The target is a type II toxin-antitoxin system RelE/ParE family toxin from Paludibaculum.

Target sequence: MDFHFADRALERLYTHNEGASKYPAEVVRLFLRRVRHIESAQDIRDLRTPRSLHFEKLSGKLAGLCSLRLNDQCRLIFSEEETKAGKGIAIREISKHYGD

Starting antibody Fv, with heavy (HC) and light (LC) chains each numbered sequentially: VH: DVQLQESGPSLVKPSQTLSLTCSVTGDSITSDGWSWIRKFPGNRLEYMGYVRTDGDEYYNPSLKSRISITRDTSKNQYYLDLNSVTTEDTATYYCANGDFDYWGQGTLVTVSA VL: DIVLTQSPATLSVTPGNSVSLSCRASQSVDEFLHWYQQKSHESPRLLIKYTSERESGIPSRFRGRGRGTRFRLSINSVETEDFGMYFCQQEVPSPYTFGGGTKLEIK

Predicted structure:
Amino acid sequence: MDFHFADRALERLYTHNEGASKYPAEVVRLFLRRVRHIESAQDIRDLRTPRSLHFEKLSGKLAGLCSLRLNDQCRLIFSEEETKAGKGIAIREISKHYGD
Amino acid sequence: DVQLQESGPSLVKPSQTLSLTCSVTGDSITSDGWSWIRKFPGNRLEYMGYVRTDGDEYYNPSLKSRISITRDTSKNQYYLDLNSVTTEDTATYYCANGDFDYWGQGTLVTVSA
Amino acid sequence: DIVLTQSPATLSVTPGNSVSLSCRASQSVDEFLHWYQQKSHESPRLLIKYTSERESGIPSRFRGRGRGTRFRLSINSVETEDFGMYFCQQEVPSPYTFGGGTKLEIK
Repeated sequence: MDFHFADRALERLYTHNEGASKYPAEVVRLFLRRVRHIESAQDIRDLRTPRSLHFEKLSGKLAGLCSLRLNDQCRLIFSEEETKAGKGIAIREISKHYGD
Repeated sequence: DVQLQESGPSLVKPSQTLSLTCSVTGDSITSDGWSWIRKFPGNRLEYMGYVRTDGDEYYNPSLKSRISITRDTSKNQYYLDLNSVTTEDTATYYCANGDFDYWGQGTLVTVSA
Repeated sequence: DIVLTQSPATLSVTPGNSVSLSCRASQSVDEFLHWYQQKSHESPRLLIKYTSERESGIPSRFRGRGRGTRFRLSINSVETEDFGMYFCQQEVPSPYTFGGGTKLEIK
């Protein structure tokens, strides 16, 4: 599935491991795995199916955004975008979020 | 500990609906996603579908509109309905959580005239 | 759908020896491949997730490796409790699919 980073810091973390010391090592590892999940997906349904991802459509102030779980403390925030090539993913931030 | 138990008929006639129940103990069914998987004679496993924590559903396209997975949170149970069965639906049916780390014991369902 | 091809179909081994089981995917599944054990009259048991991550309680003699389309499960020094069926399973893309299995049996 096509994707890009809406945050250049996250892009550099993915492409160059730059700024990794800003995060716990577990969070970096799980971030990289979730980006690979997105890359491997055919469409959004492939992100909704695995239970471990805890895919959510966000509401209220965050309406139009989605999230995937990294760990008990952190989630990956993204949105779907329309492009000339079709639907894609914009990866936006790593956010602390309690999912209990 | 989380435990899953399948229940339902062991014999179903062709063209009927196969209906199974999964009873979950040790956790609320709203805290996880729940799946049905079946194992055919000859050891072939098939993922059938899943109901999410928010109640949304996903079904294997191979089963199309024949399958329905529903839940009853008051009974802590979820259900499989498979319509218009044939002898090719003979299998051992398992319920499992979303990540497949908890499985029921399995129930053999035979479809025979 | 992703086809997972497991080989060999049956593997006979004397306890104490080591084995390697193969799983090949029809297209890349990256690291998103999992391994299950199913003993006779039992439910499948998750052994390894994401190619190489052992589940809690799984002995260190079980090791997984691979990426993309080629994966292996190694069992170092097979014990009598290890005999049974082994399945690989992929989780991306949908739908989930399983391999046809490898039967590990006593020689």

All structures and outcomes here are computed, not measured.

## Variant 1: HC Asp99→Gly

HC Asp99, in CDR-H3, rests against target Arg51 and Ser52 and hydrogen-bonds to the Ser52 backbone. Should the binder carry glycine here, its affinity is predicted to fall. Glycine only grazes Arg51, so the lost packing and hydrogen bond are the likely cost. The starting design remains the incumbent.

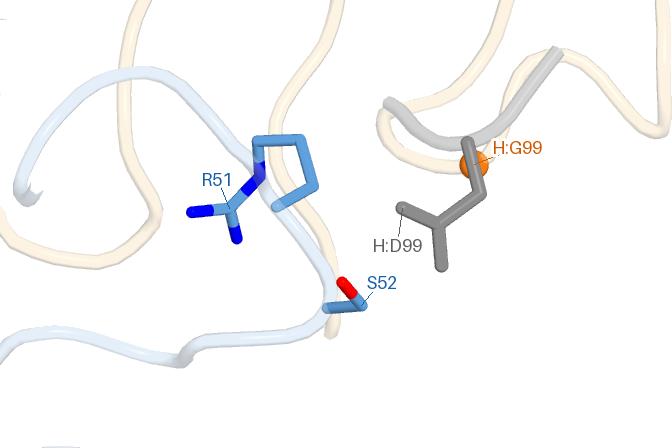
HC Asp99→Gly beside target Arg51 and Ser52, with the old side chain gray, the new orange and the target blue. These views use one predicted model apiece and draw its polar contacts as dashes; the discussion ignores those that don't recur across predictions.

## Variant 2: LC Glu31→Trp/Val92→Tyr

LC Glu31, in CDR-L1, forms salt bridges with target Arg33 and Arg36, while LC Val92, in CDR-L3, contacts target Ser40. Against the incumbent, the prediction is far worse. No reliable pose emerges. Lost charge pairing and added bulk are both plausible causes.

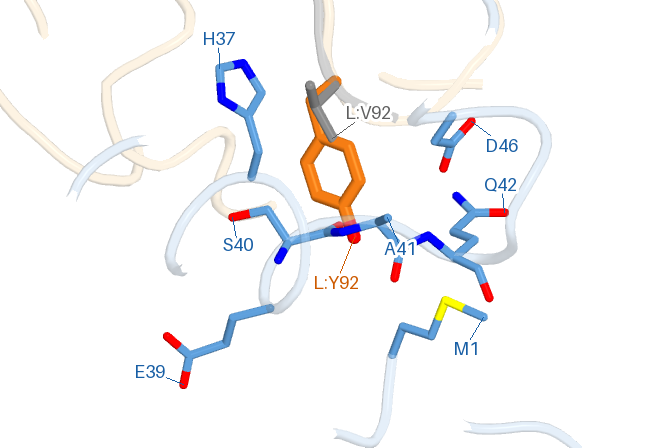
LC Val92→Tyr, overlaid on the incumbent's pose, near target His37, Ser40 and Asp46.

## Variant 3: HC Gly33→Leu/LC Phe32→Tyr/LC Ser94→Asp

HC Gly33 brushes target Arg51, LC Phe32 lies against target Arg33, Arg36, His37 and Ser40, and LC Ser94 hydrogen-bonds to target Asp46. Together, these mutations greatly weaken modelled binding. The pose is uncertain. An aspartate facing Asp46 could be repelled, but the other changes may matter as much.

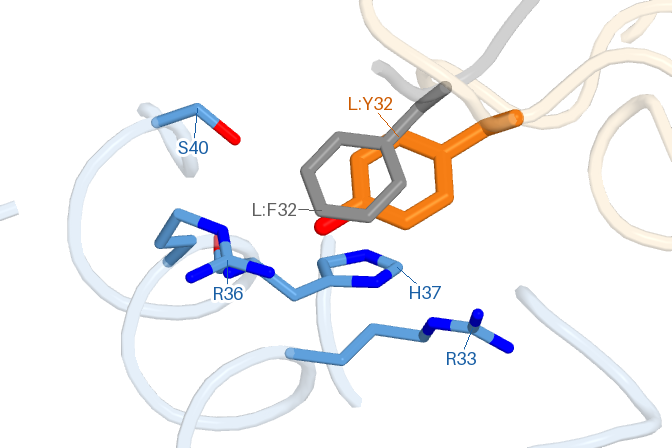
LC Phe32→Tyr with target Arg33, Arg36, His37 and Ser40.

## Variant 4: HC Asp56→Trp/LC Val92→Asn

HC Asp56, in CDR-H2, pairs with target Arg48, and LC Val92 touches target Ser40. This variant is dropped, with far poorer predicted binding. It has no dependable pose, so the blame could lie with the bulky tryptophan, the polar asparagine or both.

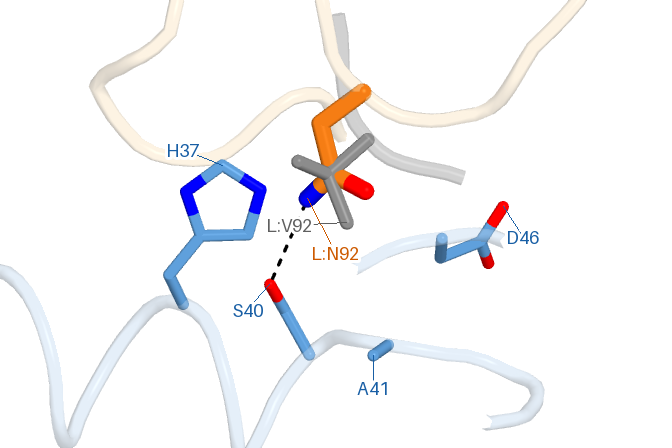
LC Val92→Asn near target His37, Ser40, Ala41 and Asp46.

## Variant 5: HC Asp32→Gln/LC Phe32→Glu/LC Tyr50→Val

HC Asp32 forms a salt bridge with target Arg51, and LC Phe32 covers the target helix around His37. LC Tyr50 leans on target Arg33 and hydrogen-bonds to Ser52. Following these mutations, the binder is expected to hold much less tightly. It cannot be placed reliably, perhaps because aromatic surface and a charge pair disappear together.

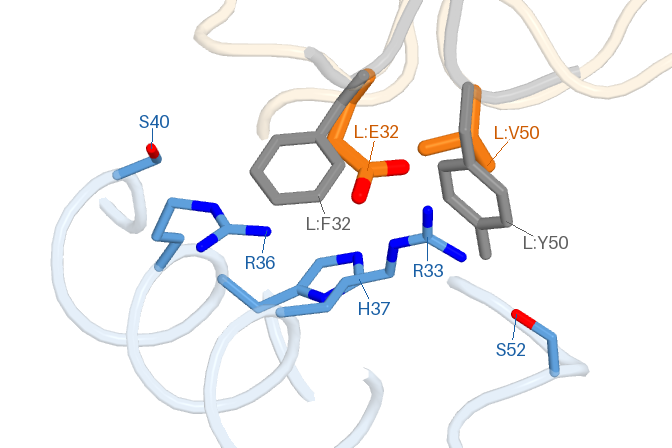
LC Phe32→Glu/Tyr50→Val, overlaid on the incumbent's pose, with target Arg33, His37 and Ser52.

## Variant 6: HC Gly98→Arg

HC Gly98, in CDR-H3, scarcely reaches target Arg51. The computed effect on affinity is strongly detrimental. The arginine contacts target Thr49, Pro50 and Arg51, hydrogen-bonding to the Thr49 and Arg51 backbones. However, HC Asp99 loses its packing against target Ser52, as does LC Tyr96 against Thr49. The long side chain seems to gain contacts at its neighbours' expense.

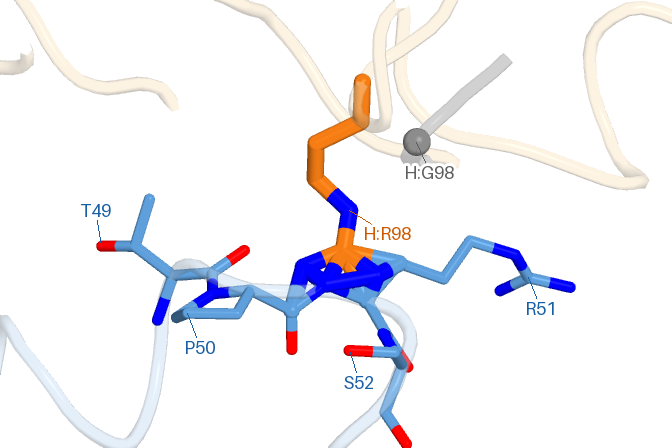
HC Gly98→Arg with target Thr49, Pro50, Arg51 and Ser52.

## Variant 7: LC Val92→Gln/Ser94→His

In CDR-L3, Val92 meets target Ser40 and Ser94 hydrogen-bonds to target Asp46. If the binder carries both mutations, its predicted affinity falls. The glutamine hydrogen-bonds to target His37, Ser40 and the Ala41 backbone, and the new histidine residue to target Gln42 and Asp46. Yet LC Phe32 leaves Ser40, LC Glu91 loses its bond to His37, and LC Tyr96 leaves target Thr49. The new polar contacts apparently fail to repay this disruption.

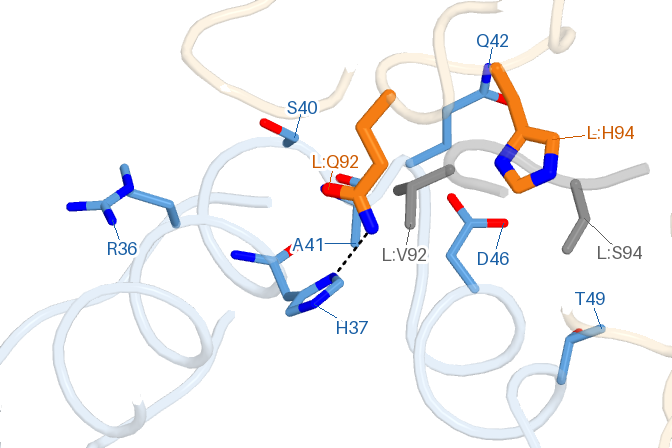
LC Val92→Gln/Ser94→His with target His37, Ser40, Gln42 and Asp46.

## Variant 8: LC Phe32→Asn

The LC Phe32 ring spans target Arg33, Arg36, His37 and Ser40. Compared with the incumbent, asparagine is modelled as far worse. No trustworthy pose results. Since this mutation stands alone, it suggests that a small amide cannot replace the ring's broad contact with the helix.

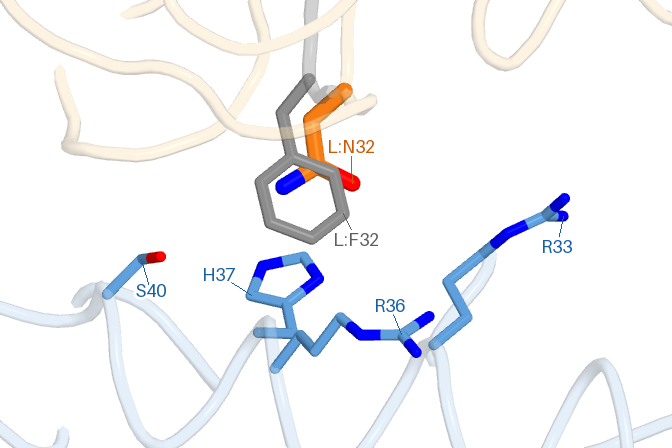
LC Phe32→Asn beside target Arg33, Arg36, His37 and Ser40.

## Variant 9: LC Val92→Ile

LC Val92 sits against Ser40 at the end of that target helix. Isoleucine here strengthens predicted binding, and this variant becomes the incumbent. It keeps Ser40 and also reaches target His37 and Ala41. The extra carbon probably fills spare room while preserving valine's branched, nonpolar character.

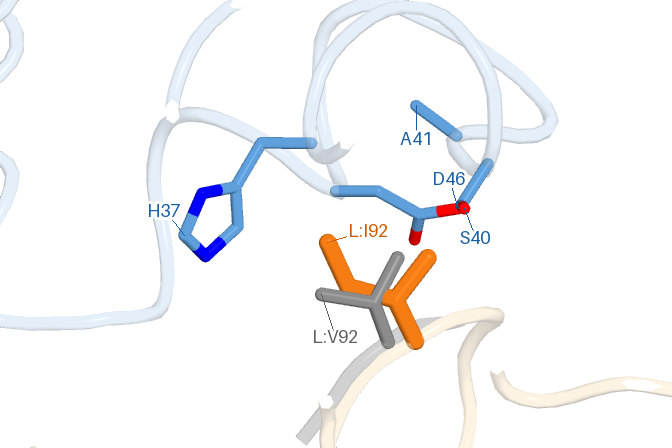
LC Val92→Ile with target His37, Ser40, Ala41 and Asp46.

## Variant 10: HC Asp99→Asn/HC Tyr102→His/LC Tyr50→Ile

HC Asp99 now hydrogen-bonds to the backbone of target Arg51 and Ser52, while HC Tyr102 makes no stable contact. LC Tyr50 meets target Arg33 and Ser52. This variant is discarded, as its computed binding is weaker. Asparagine keeps the Ser52 backbone bond but not the one to Arg51. Isoleucine still touches Arg33 but cannot hydrogen-bond to Ser52. Either loss could contribute.

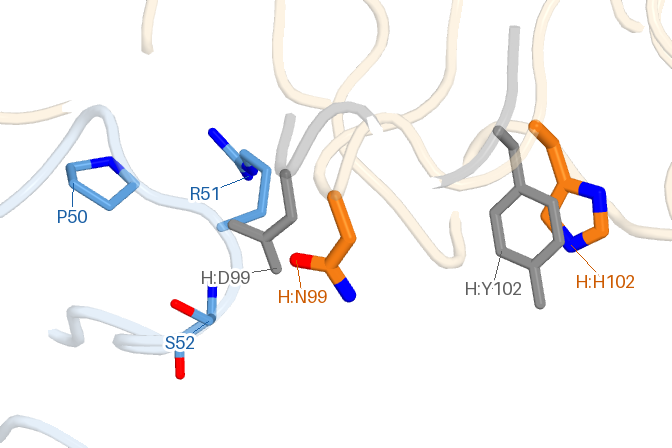
HC Asp99→Asn/Tyr102→His with target Pro50, Arg51 and Ser52.

## Variant 11: HC Arg52→Asp/HC Asp56→Ser/LC Leu33→Val

HC Arg52 hydrogen-bonds to the backbone of target Arg48 but brings like charges close. HC Asp56 pairs with that same arginine, and LC Leu33 has no lasting target contact. After these mutations, the binder is expected to bind more tightly, and all are carried forward. None of the new residues contacts the target consistently, though HC Tyr50 gains a bond to the Arg48 backbone. Relief of repulsion is a reasonable explanation, but no mutation is tested separately.

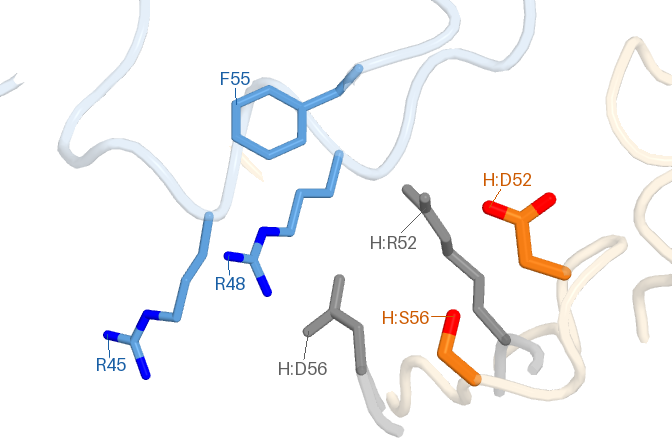
HC Arg52→Asp/Asp56→Ser with target Arg45, Arg48 and Phe55.

## Variant 12: HC Tyr50→Phe/LC Glu91→Val

HC Tyr50 bonds to the target Arg48 backbone and touches Thr49. LC Glu91 hydrogen-bonds to target His37 and touches Pro50. This variant is a keeper, with better predicted binding, and becomes the incumbent.

The pose shifts. HC Phe50 lies against target Arg45 and Thr49, while LC Val91 has no regular partner. HC Asp27 gains a salt bridge to target Arg51, HC Asp32 bonds to that residue's backbone, and HC Gly33 bonds backbone to backbone with Thr49. HC Asp52 now pairs with target Arg48. In exchange, LC Tyr50 loses its bond to target Ser52 and LC Tyr96 leaves Thr49. The benefit may come from this reseating, and neither mutation can be credited alone.

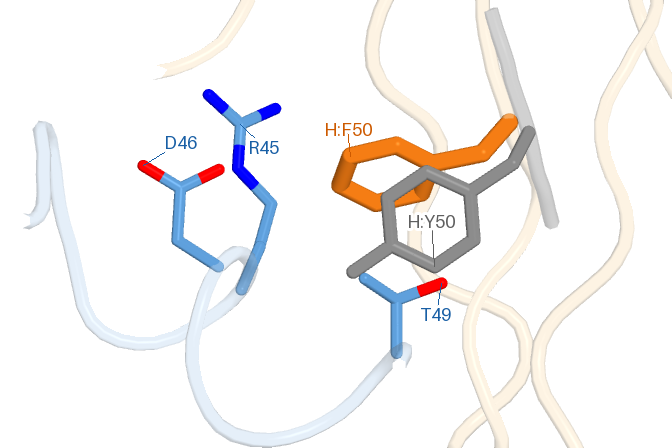
HC Tyr50→Phe, with the old binder overlaid on the new pose, near target Arg45, Asp46 and Thr49.

## Variant 13: HC Asp52→Trp/LC Ile92→Tyr

HC Asp52 forms its salt bridge with target Arg48 and touches Thr49. LC Ile92 nestles among target His37, Ser40, Ala41 and Asp46. Should the binder carry both aromatics, its affinity is predicted to fall sharply. The pose is unresolved, leaving crowding and the missing charge as possible reasons.

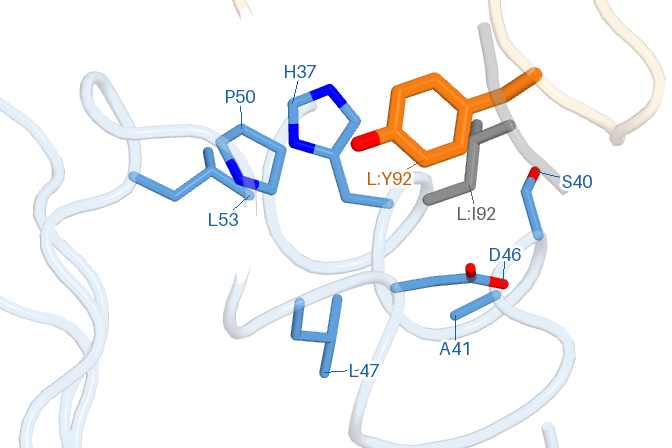
LC Ile92→Tyr with target His37, Ser40, Ala41 and Asp46.

## Variant 14: HC Phe50→Tyr/Asp52→Arg/Tyr58→His

In CDR-H2, Phe50 and Tyr58 lie against target Arg45, and Asp52 pairs with target Arg48. Relative to the incumbent, the computed result is far worse. HC Tyr50 and Arg52 both engage target Asp46, but Arg52 sits close to the positive Arg45, and HC His58 only skims target Gln42. HC Asp54 and Ser56 also lose contacts with the target's arginines. Charge mismatch and poorer packing probably contribute.

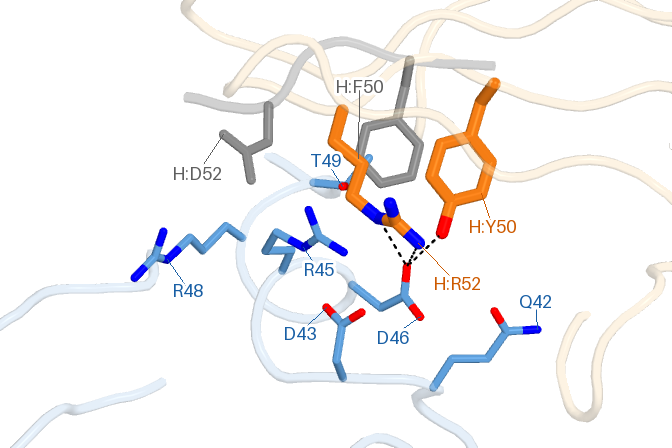
HC Phe50→Tyr/Asp52→Arg with target Arg45, Asp46 and Arg48.

## Variant 15: HC Asp99→Arg

HC Asp99 contacts target Pro50 and hydrogen-bonds to the Arg51 and Ser52 backbones and the Ser52 side chain. The expected effect on affinity is severely detrimental. No convincing pose is found. Arginine is long, positive and a hydrogen-bond donor, so it presumably cannot replace a compact acceptor.

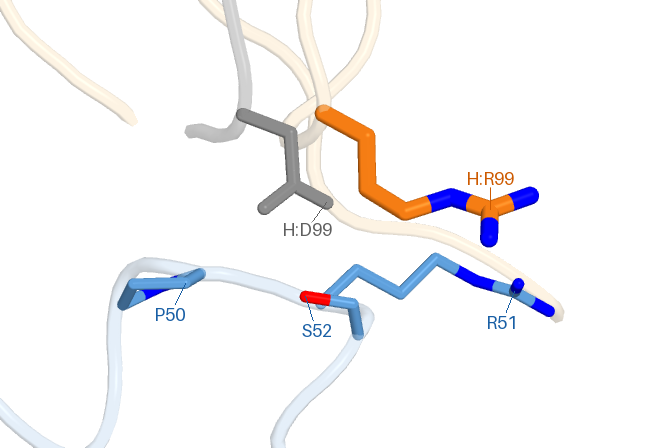
HC Asp99→Arg with target Pro50, Arg51 and Ser52.

## What the target wants

The best design is variant 12, predicted to bind far better than the start. It carries HC Tyr50→Phe/Arg52→Asp/Asp56→Ser and LC Leu33→Val/Glu91→Val/Val92→Ile, and its interface is modelled with confidence.

Final sequence: VH: DVQLQESGPSLVKPSQTLSLTCSVTGDSITSDGWSWIRKFPGNRLEYMGFVDTDGSEYYNPSLKSRISITRDTSKNQYYLDLNSVTTEDTATYYCANGDFDYWGQGTLVTVSA VL: DIVLTQSPATLSVTPGNSVSLSCRASQSVDEFVHWYQQKSHESPRLLIKYTSERESGIPSRFRGRGRGTRFRLSINSVETEDFGMYFCQQVIPSPYTFGGGTKLEIK

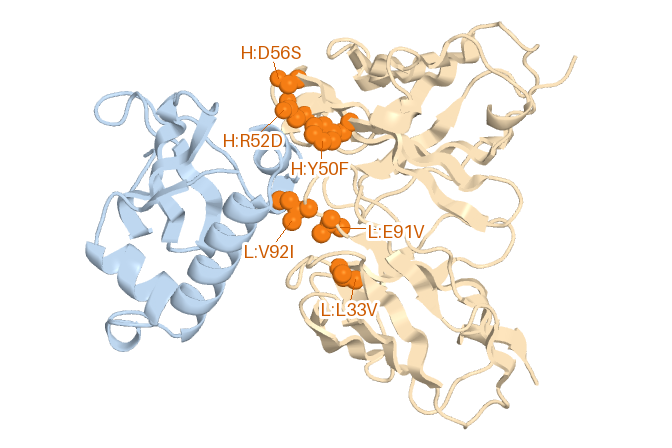
The final complex, with the target pale blue, the binder pale orange and the mutated side chains as orange spheres.

The predictions favor an acidic surface facing this arginine-rich site. LC Asp30, Glu31 and Glu53 cover target Arg29, Arg33 and Arg36. HC Asp52 and Asp54 meet target Arg48, and HC Asp27 meets target Arg51. Aspartate at HC 99, bonding to the target's Arg51–Ser52 backbone, outperforms both glycine and arginine.

For packing, they favor phenylalanine at LC 32 across the target helix and a medium, branched hydrophobic residue at LC 92, where isoleucine beats valine. The best model also sets aromatic rings at HC 50 and 58 against target Arg45, and hydrogen-bonding LC Ser94 and Tyr96 against target Asp46, though their individual contributions are untested.

They disfavor arginine at HC 98 or 99 and a small polar residue at LC 32. Arginine at HC 52, tryptophan in place of interface acids, and tyrosine or amides at LC 92 also look unpromising, although that evidence comes only from combined mutations.